Interviewer: One asparagine stands out at this site, sitting in a loop while the residues around it lie in helices. It belongs to our target, an anti-sigma factor antagonist from Spirochaetales, possibly a single domain of the protein.

The target sequence is: METKDMMDTIHGWYTLEISGDLDLYSAQELLKKTLEILQQRITHFHIDCSRVHYLDSSGVGTIIKTLQEAKARGIKMTFSGIQGTPRKVLSMANILPILTEATPPQVKQST

The starting minibinder, 71 residues long, is: SVKELREQIRLQKDILAVYIEITNSENSKEREKILKQLKKEFKKAKTEKELKKLIKALRKFARIVVKIIIQ

The predicted pose of the binder on its target:
């Protein structure tokens, strides 16, 4: 599992792109990283799942624990690219309805 | 197929076990008891109809527990 991040310090956005599988070990590693990100002075945290190909119960646990912490800190979370088998797993977990899906916040439109 | 339905139920049980651990409340033991009962129903279910009914029950229970976690 690999990650790429981008922070917009002006608007308080943090974007994390995840690549690979979310299984027992990588889900634990991801949870550590997301909890560290949520300690920063941000208002929005976006997770791009477009390159995630596998997700099991450990991955579900990481996502919901991250959401729980974000809520406790008043940080809004959005997700993108949830597809394929990971989407089916999240649907079976009844977590899809509580996820806010949005386009990754990468485009600046002002001059 | 019966095989696909049984695999889905196994995954749903694993997810519910994670959710119950996360709730960390006095009602966690009650939820563990309900999950144990649903696991017994899984061992008894043989037909697609029975397995689909169990899948519905597991999804309903998960929805309740997710609301507790995120509330």
């Amino acid at each position: 599992m690999e990650t790429k991040d981008m922070m917009d310090t002006i608007h308080g956005w943090y974007t994390l792109e995840i690549s690979g599988d979310l299984d027992l070990y990588s889900a634990q590693e991801l949870l550590k990283k997301t909890l560290e990100i949520l300690q920063q002075r941000i208002t929005h945290f976006h997770i791009d799942c477009s390159r995630v190909h596998y997700l099991d119960s450990s991955g579900v646990g990481t996502i919901i624990k991250t959401l729980q912490e974000a809520k406790a800190r008043g940080i809004k979370m959005t997700f993108s690219g949830i597809q394929g088998t990971p989407r089916k797993v999240l649907s079976m977990a009844n977590i899809l309805p509580i996820l806010t899906e949005a386009t990754p916040p990468q485009v600046k439109q002002s001059t | 197929s019966v095989k696909e339905l049984r695999e889905q139920i196994r995954l749903q049980k694993d997810i519910l076990a994670v959710y119950i651990e996360i709730t960390n409340s006095e009602n966690s033991k009650e939820r563990e008891k309900i999950l144990k009962q649903l696991k017994k129903e899984f061992k008894k279910a043989k037909t697609e109809k029975e397995l689909k009914k169990l899948i519905k029950a597991l999804r309903k229970f998960a929805r309740i527990v997710v609301k507790i976690i995120i509330q």

How do they meet?

Designer: All structures and binding effects here are computed, and none is measured. That asparagine is N94. The binder's first helix lays Q8, L11, I15, V18, Y19 and I22 across the target's M92, V89, A93, S57, V60, I64 and K65. Its third helix puts R59 and R63 by the target's N94, and V66, I69 and I70 against the target's I64. Each variant carries substitutions in the binder and is compared with the running best.

Interviewer: What happens with D14Y, Y19H and A62D?

Designer: Computed binding goes down sharply, and no reliable pose emerges. Y19 normally rests on the target's V60 and I64 and hydrogen-bonds to the A93 backbone. Histidine may be too short and polar for that, though new bulk at 14 or charge at 62, both marginal contacts before, could contribute.

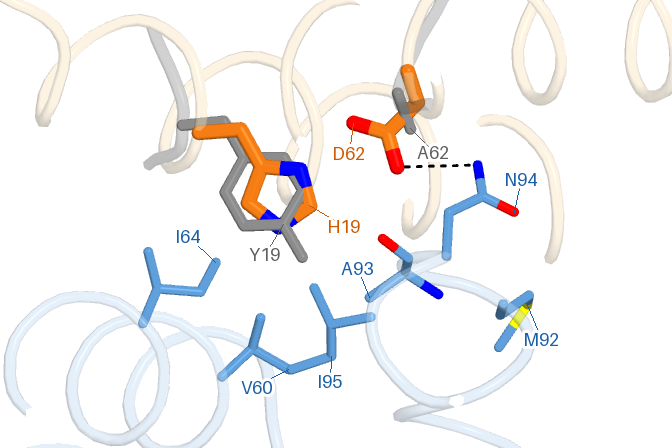
Y19H and A62D near the target's V60, I64, A93 and N94, with old side chains gray, new ones orange and target residues blue. In every panel, a dashed line is a polar contact in that particular model; some don't hold up in repeat predictions, and the text doesn't count them.

Interviewer: And D14T, I15V and Y19E?

Designer: The predicted effect is strongly negative, again without a trustworthy pose. Valine shortens the side chain lying on the target's S57, V60 and A93, and glutamate brings charge to a greasy patch. Either could matter, and D14T cannot be excluded.

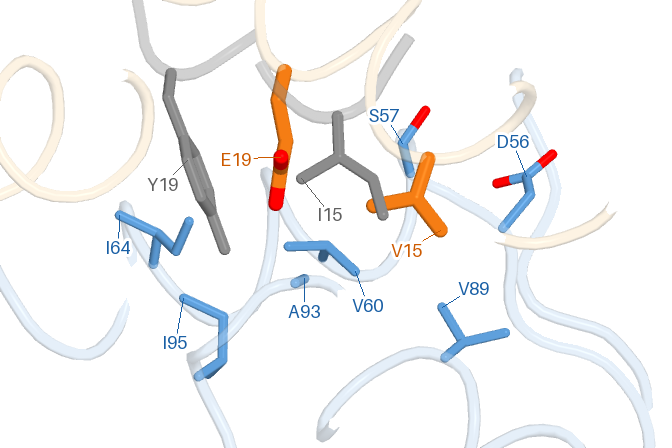
I15V and Y19E with the target's S57, V60, I64 and A93.

Interviewer: What about E21F, R59S and Q71N?

Designer: Computed binding is essentially unchanged, so the starting design stays. Serine gives up arginine's hydrogen bond to the target's S91 backbone but still bonds to N94, suggesting that the long side chain is dispensable. Binder position 21 makes no lasting contact, and 71 only grazes the target.

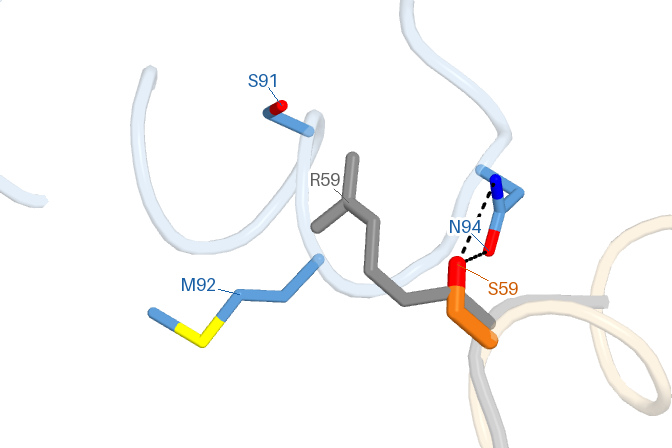
R59S beside the target's S91, M92 and N94.

Interviewer: How do Q12K, K60M and I69M fare?

Designer: Computed binding goes down. M69 keeps isoleucine's contacts with the target's I64 and Q68, K12 gains a hydrogen bond to the target's M92 backbone, and binder position 60 stays off the interface. However, Y19 stops packing against the target's I64 and A93, and R59 loses its bond to S91, which may outweigh the gain.

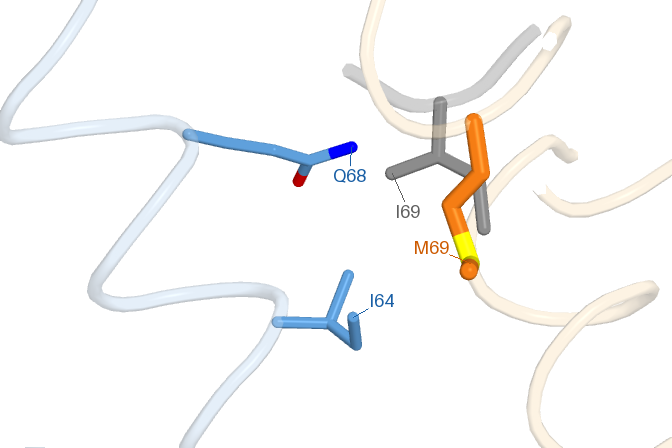
I69M next to the target's I64 and Q68.

Interviewer: Take Y19F, I22V and R63E.

Designer: There is a large negative predicted effect. Phenylalanine keeps the ring's packing but has no hydroxyl for the target's A93 backbone. V22 still touches the target's K65 and adds I64, while E63 all but leaves N94. The binder's V66 and I70 also come off I64, so the third helix seems less well seated.

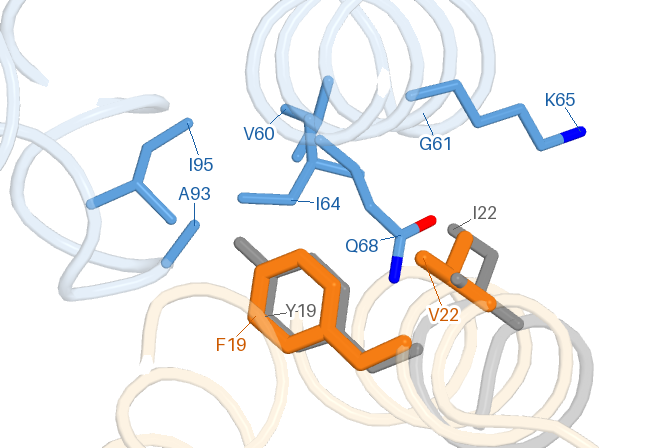
Y19F and I22V among the target's V60, I64, K65 and A93.

Interviewer: What if Y19F comes with Q8M and V66I?

Designer: The predicted effect is neutral, and nothing is carried forward. M8 lies on the target's M92 as glutamine does. F19 again lacks the hydrogen bond, but the larger I66 holds the target's I64 and reaches N94 and I95. The hydroxyl is therefore not essential here, although added packing may be masking its loss.

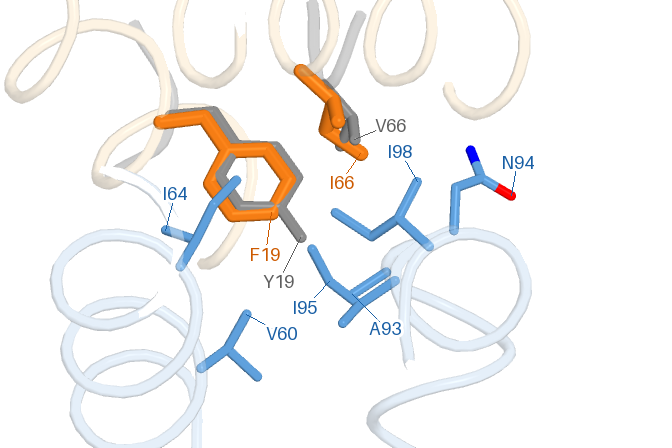
Y19F and V66I with the target's V60, I64, A93, N94 and I95.

Interviewer: And K56E, V66I and I70L?

Designer: Computed binding goes up, and this becomes the running best. I66 adds the target's N94 to its I64 contact. L70 keeps the target's I64, L67 and I98 and the backbone bond to K71, and adds Q68. E56 makes no stable contact, and R59 trades its bond to the target's S91 for packing on N94. A closer hydrophobic fit is the likely reason, though no single substitution can take the credit.

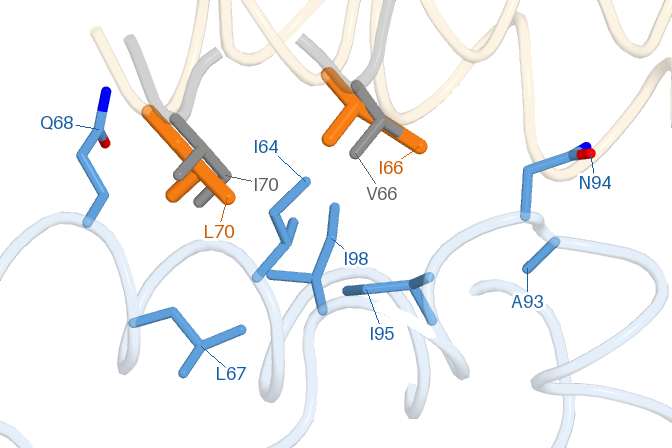
I70L and V66I against the target's I64, L67, Q68, N94 and I98.

Interviewer: From there, what do V18H, I66T and I69Q do?

Designer: Computed binding goes down a long way, and the binder shifts. H18 touches the target's S58 instead of S57, T66 loses N94, and Q69 leaves I64 and Q68. Y19 also loses its bond to the target's A93. Polar replacements probably anchor these hydrophobic positions poorly.

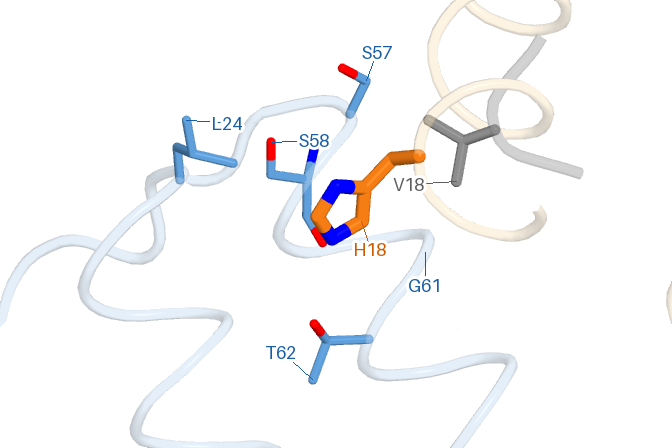
V18H near the target's S57, S58 and G61.

Interviewer: How about I15F, Y19F and Q71I?

Designer: The predicted effect is heavily negative. F15 extends to the target's V89 and M92, but the binder's L11 loses V89. F19 lacks the backbone bond and, like I66 and L70, loses the target's I64. Binder position 71 remains marginal. The bulky ring at 15 may gain contacts at its neighbours' expense.

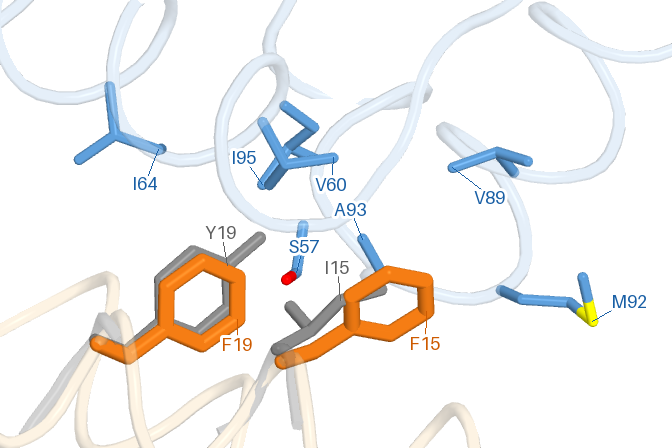
I15F and Y19F with the target's V60, I64, V89, M92 and A93.

Interviewer: What comes of Q12A, Q37E and Q71N?

Designer: Computed binding goes down steeply. A12 settles onto the target's M92, N71 gains a backbone bond to the target's K71, and E37, on the second helix, has no lasting contact. Those local changes don't explain the drop. Elsewhere, I66 and L70 lose the target's I64, which may be the real cost.

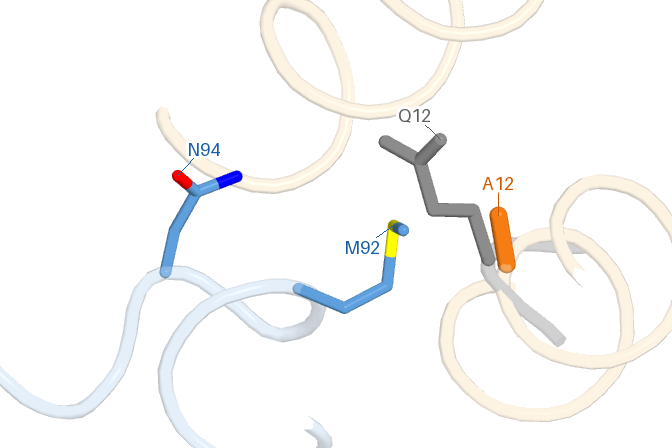
Q12A beside the target's M92 and N94.

Interviewer: Consider V18R, R59Y and I66E.

Designer: The predicted effect is very negative, with no dependable pose to inspect. The old side chains lie on the target's S57, N94 and I64. Charge at 66, beside the hydrophobic I64, looks especially costly, but arginine at 18 or tyrosine at 59 might also fit badly.

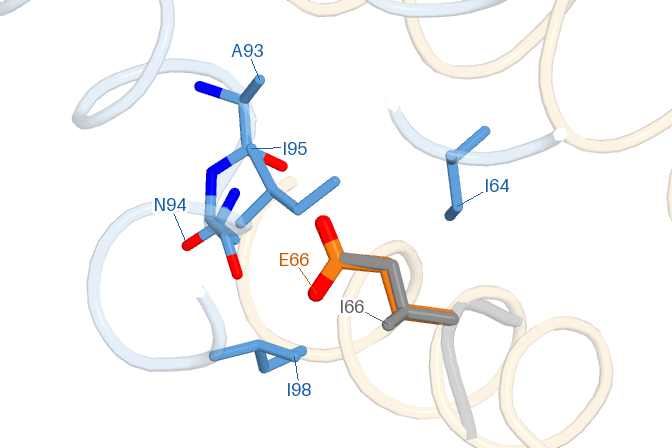
I66E near the target's I64, N94 and I95, with the variant laid onto the earlier design's pose.

Interviewer: And Q8D, K13Q and R59S?

Designer: The predicted effect is positive, making this the running best. D8 stays against the target's M92 and adds a salt bridge to K88. S59 hydrogen-bonds to the target's N94, where arginine only packs, and Q13 remains outside the interface. Since R59S also appears in a neutral variant, the charge pair is the likelier source, though it isn't tested alone.

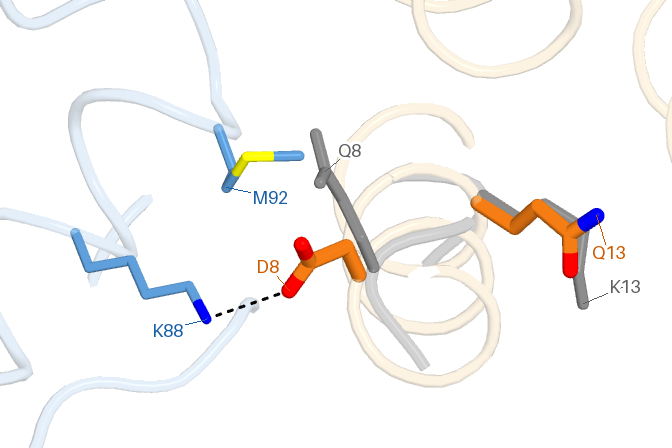
Q8D and K13Q with the target's K88 and M92.

Interviewer: What follows from Q12L, V18A and I66V?

Designer: Computed binding goes down. L12 keeps the contact with the target's M92, but A18 scarcely reaches S57, and V66 retains I64 while losing N94 and I95. Trimming these side chains probably loosens the fit, despite new backbone bonds around S59.

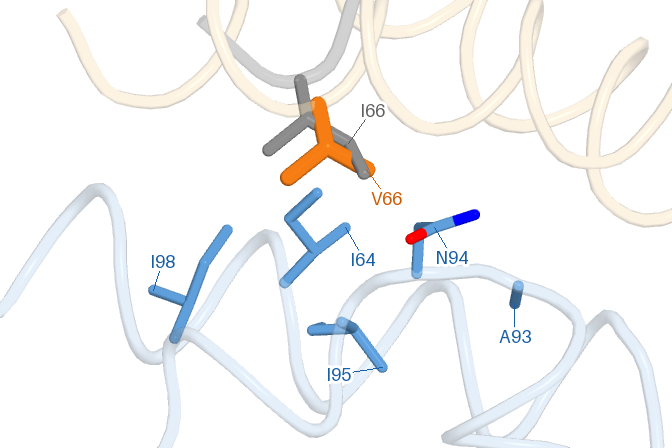
I66V by the target's I64, N94 and I95.

Interviewer: What about D14L, I15F and A62Q?

Designer: The result is a large negative predicted effect. L14 only brushes the target's S57, and Q62 turns packing on N94 into a hydrogen bond. F15 again spreads to the target's V89 and M92, while L11 loses V89, V18 loses S57 and L70 loses I64. The repeated pattern suggests that phenylalanine is too big here.

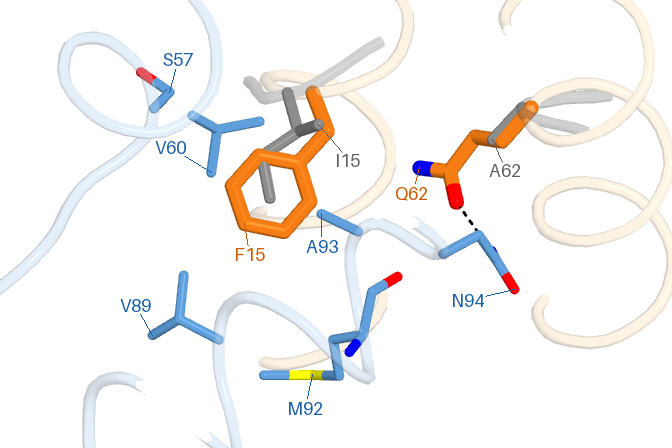
I15F and A62Q among the target's S57, V89, M92 and N94.

Interviewer: How does the binder take Y19M, I66F and L70Y?

Designer: Computed binding goes down markedly. M19 touches only the target's A93, without the hydrogen bond. F66 moves toward the target's I95 and I98, and Y70 loses its backbone bond to the target's K71. All the new side chains leave I64, so hydrophobic bulk apparently cannot replace the right shape.

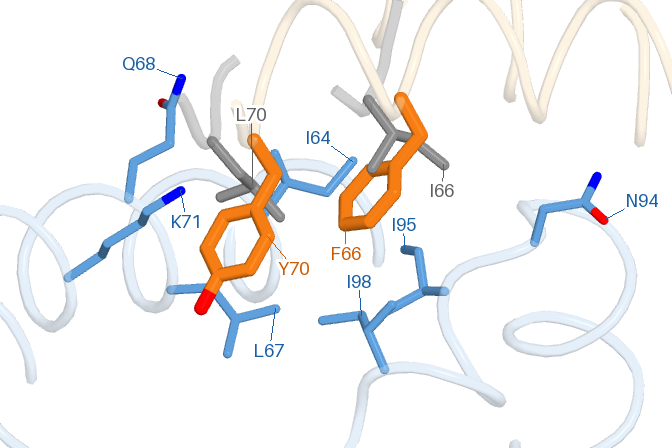
L70Y and I66F with the target's I64, L67, K71, I95 and I98.

Interviewer: And D8L, D14H and I69Q?

Designer: The predicted effect is strongly negative, and the pose is too uncertain to read. Leucine cannot form the salt bridge to the target's K88, and glutamine replaces a hydrophobic contact with I64. The starting design has a pose without that bridge, so I69Q or the peripheral D14H probably contributes.

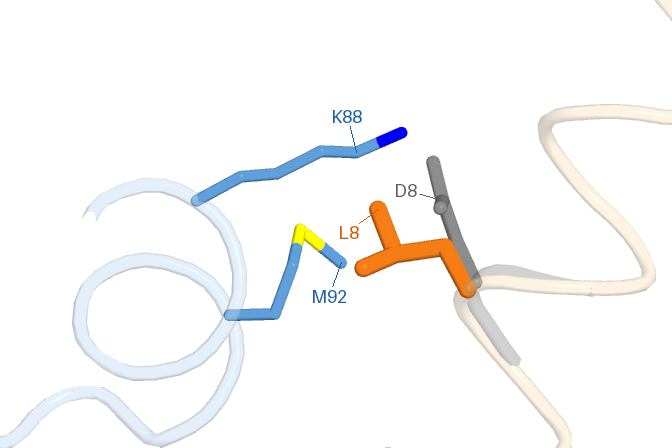
D8L near the target's K88 and M92, with the variant laid onto the earlier design's pose.

Interviewer: What do Y19I, S59Q and L70T give?

Designer: Computed binding goes down substantially. I19 loses the target's V60, I64 and A93, touching I95 instead. Q59 bonds to the target's N94 through its backbone. T70 keeps the target's K71 and I98 but loses I64, L67 and Q68. The shorter side chains at 19 and 70 probably leave the hydrophobic patch poorly covered.

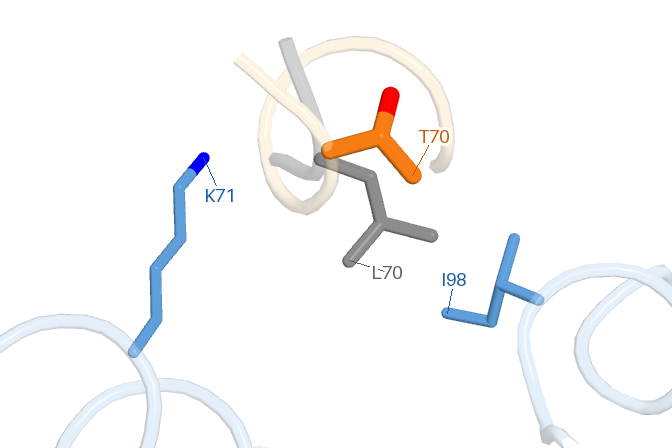
L70T with the target's K71 and I98, the old binder laid onto the new pose.

Interviewer: Which design is best overall?

Designer: The one combining K56E, V66I and I70L with Q8D, K13Q and R59S. Its predicted binding is far better than the start's, and its interface is modelled with confidence.

Its sequence is: SVKELREDIRLQQDILAVYIEITNSENSKEREKILKQLKKEFKKAKTEKELKKLIEALSKFARIVIKIILQ

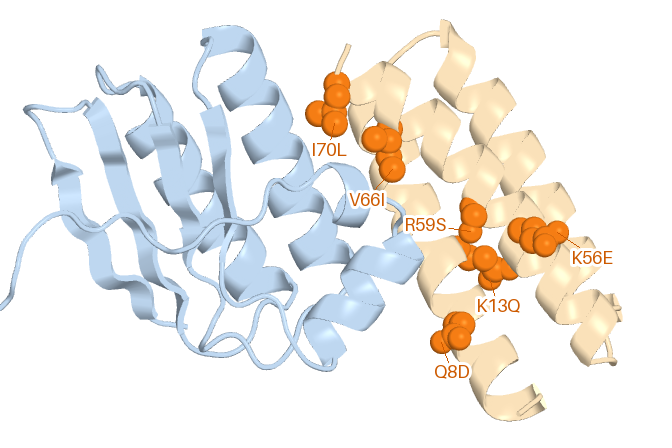
The whole final complex, with the target pale blue, the binder pale orange and side chains that differ from the start as orange spheres.

Interviewer: So what does this target want from a binder?

Designer: The predictions favor enclosing the target's I64 with well-fitted side chains: tyrosine at binder position 19, which also bonds to the A93 backbone, isoleucine at 66 and 69, and leucine at 70. Along the first helix, they favor modest aliphatic residues at 11, 15 and 18 over the target's V89, V60 and S57. At the rim, they favor aspartate at 8 facing the target's K88, and accept a small serine at 59 bonding to N94.

They disfavor polar or charged residues in the hydrophobic centre, aromatic rings at 15, 66 and 70, and trimming side chains that already fit. Since the substitutions come in groups, these preferences are inferences. The recurring warning is that a new contact is a poor trade when the binder loses its hold on the target's I64.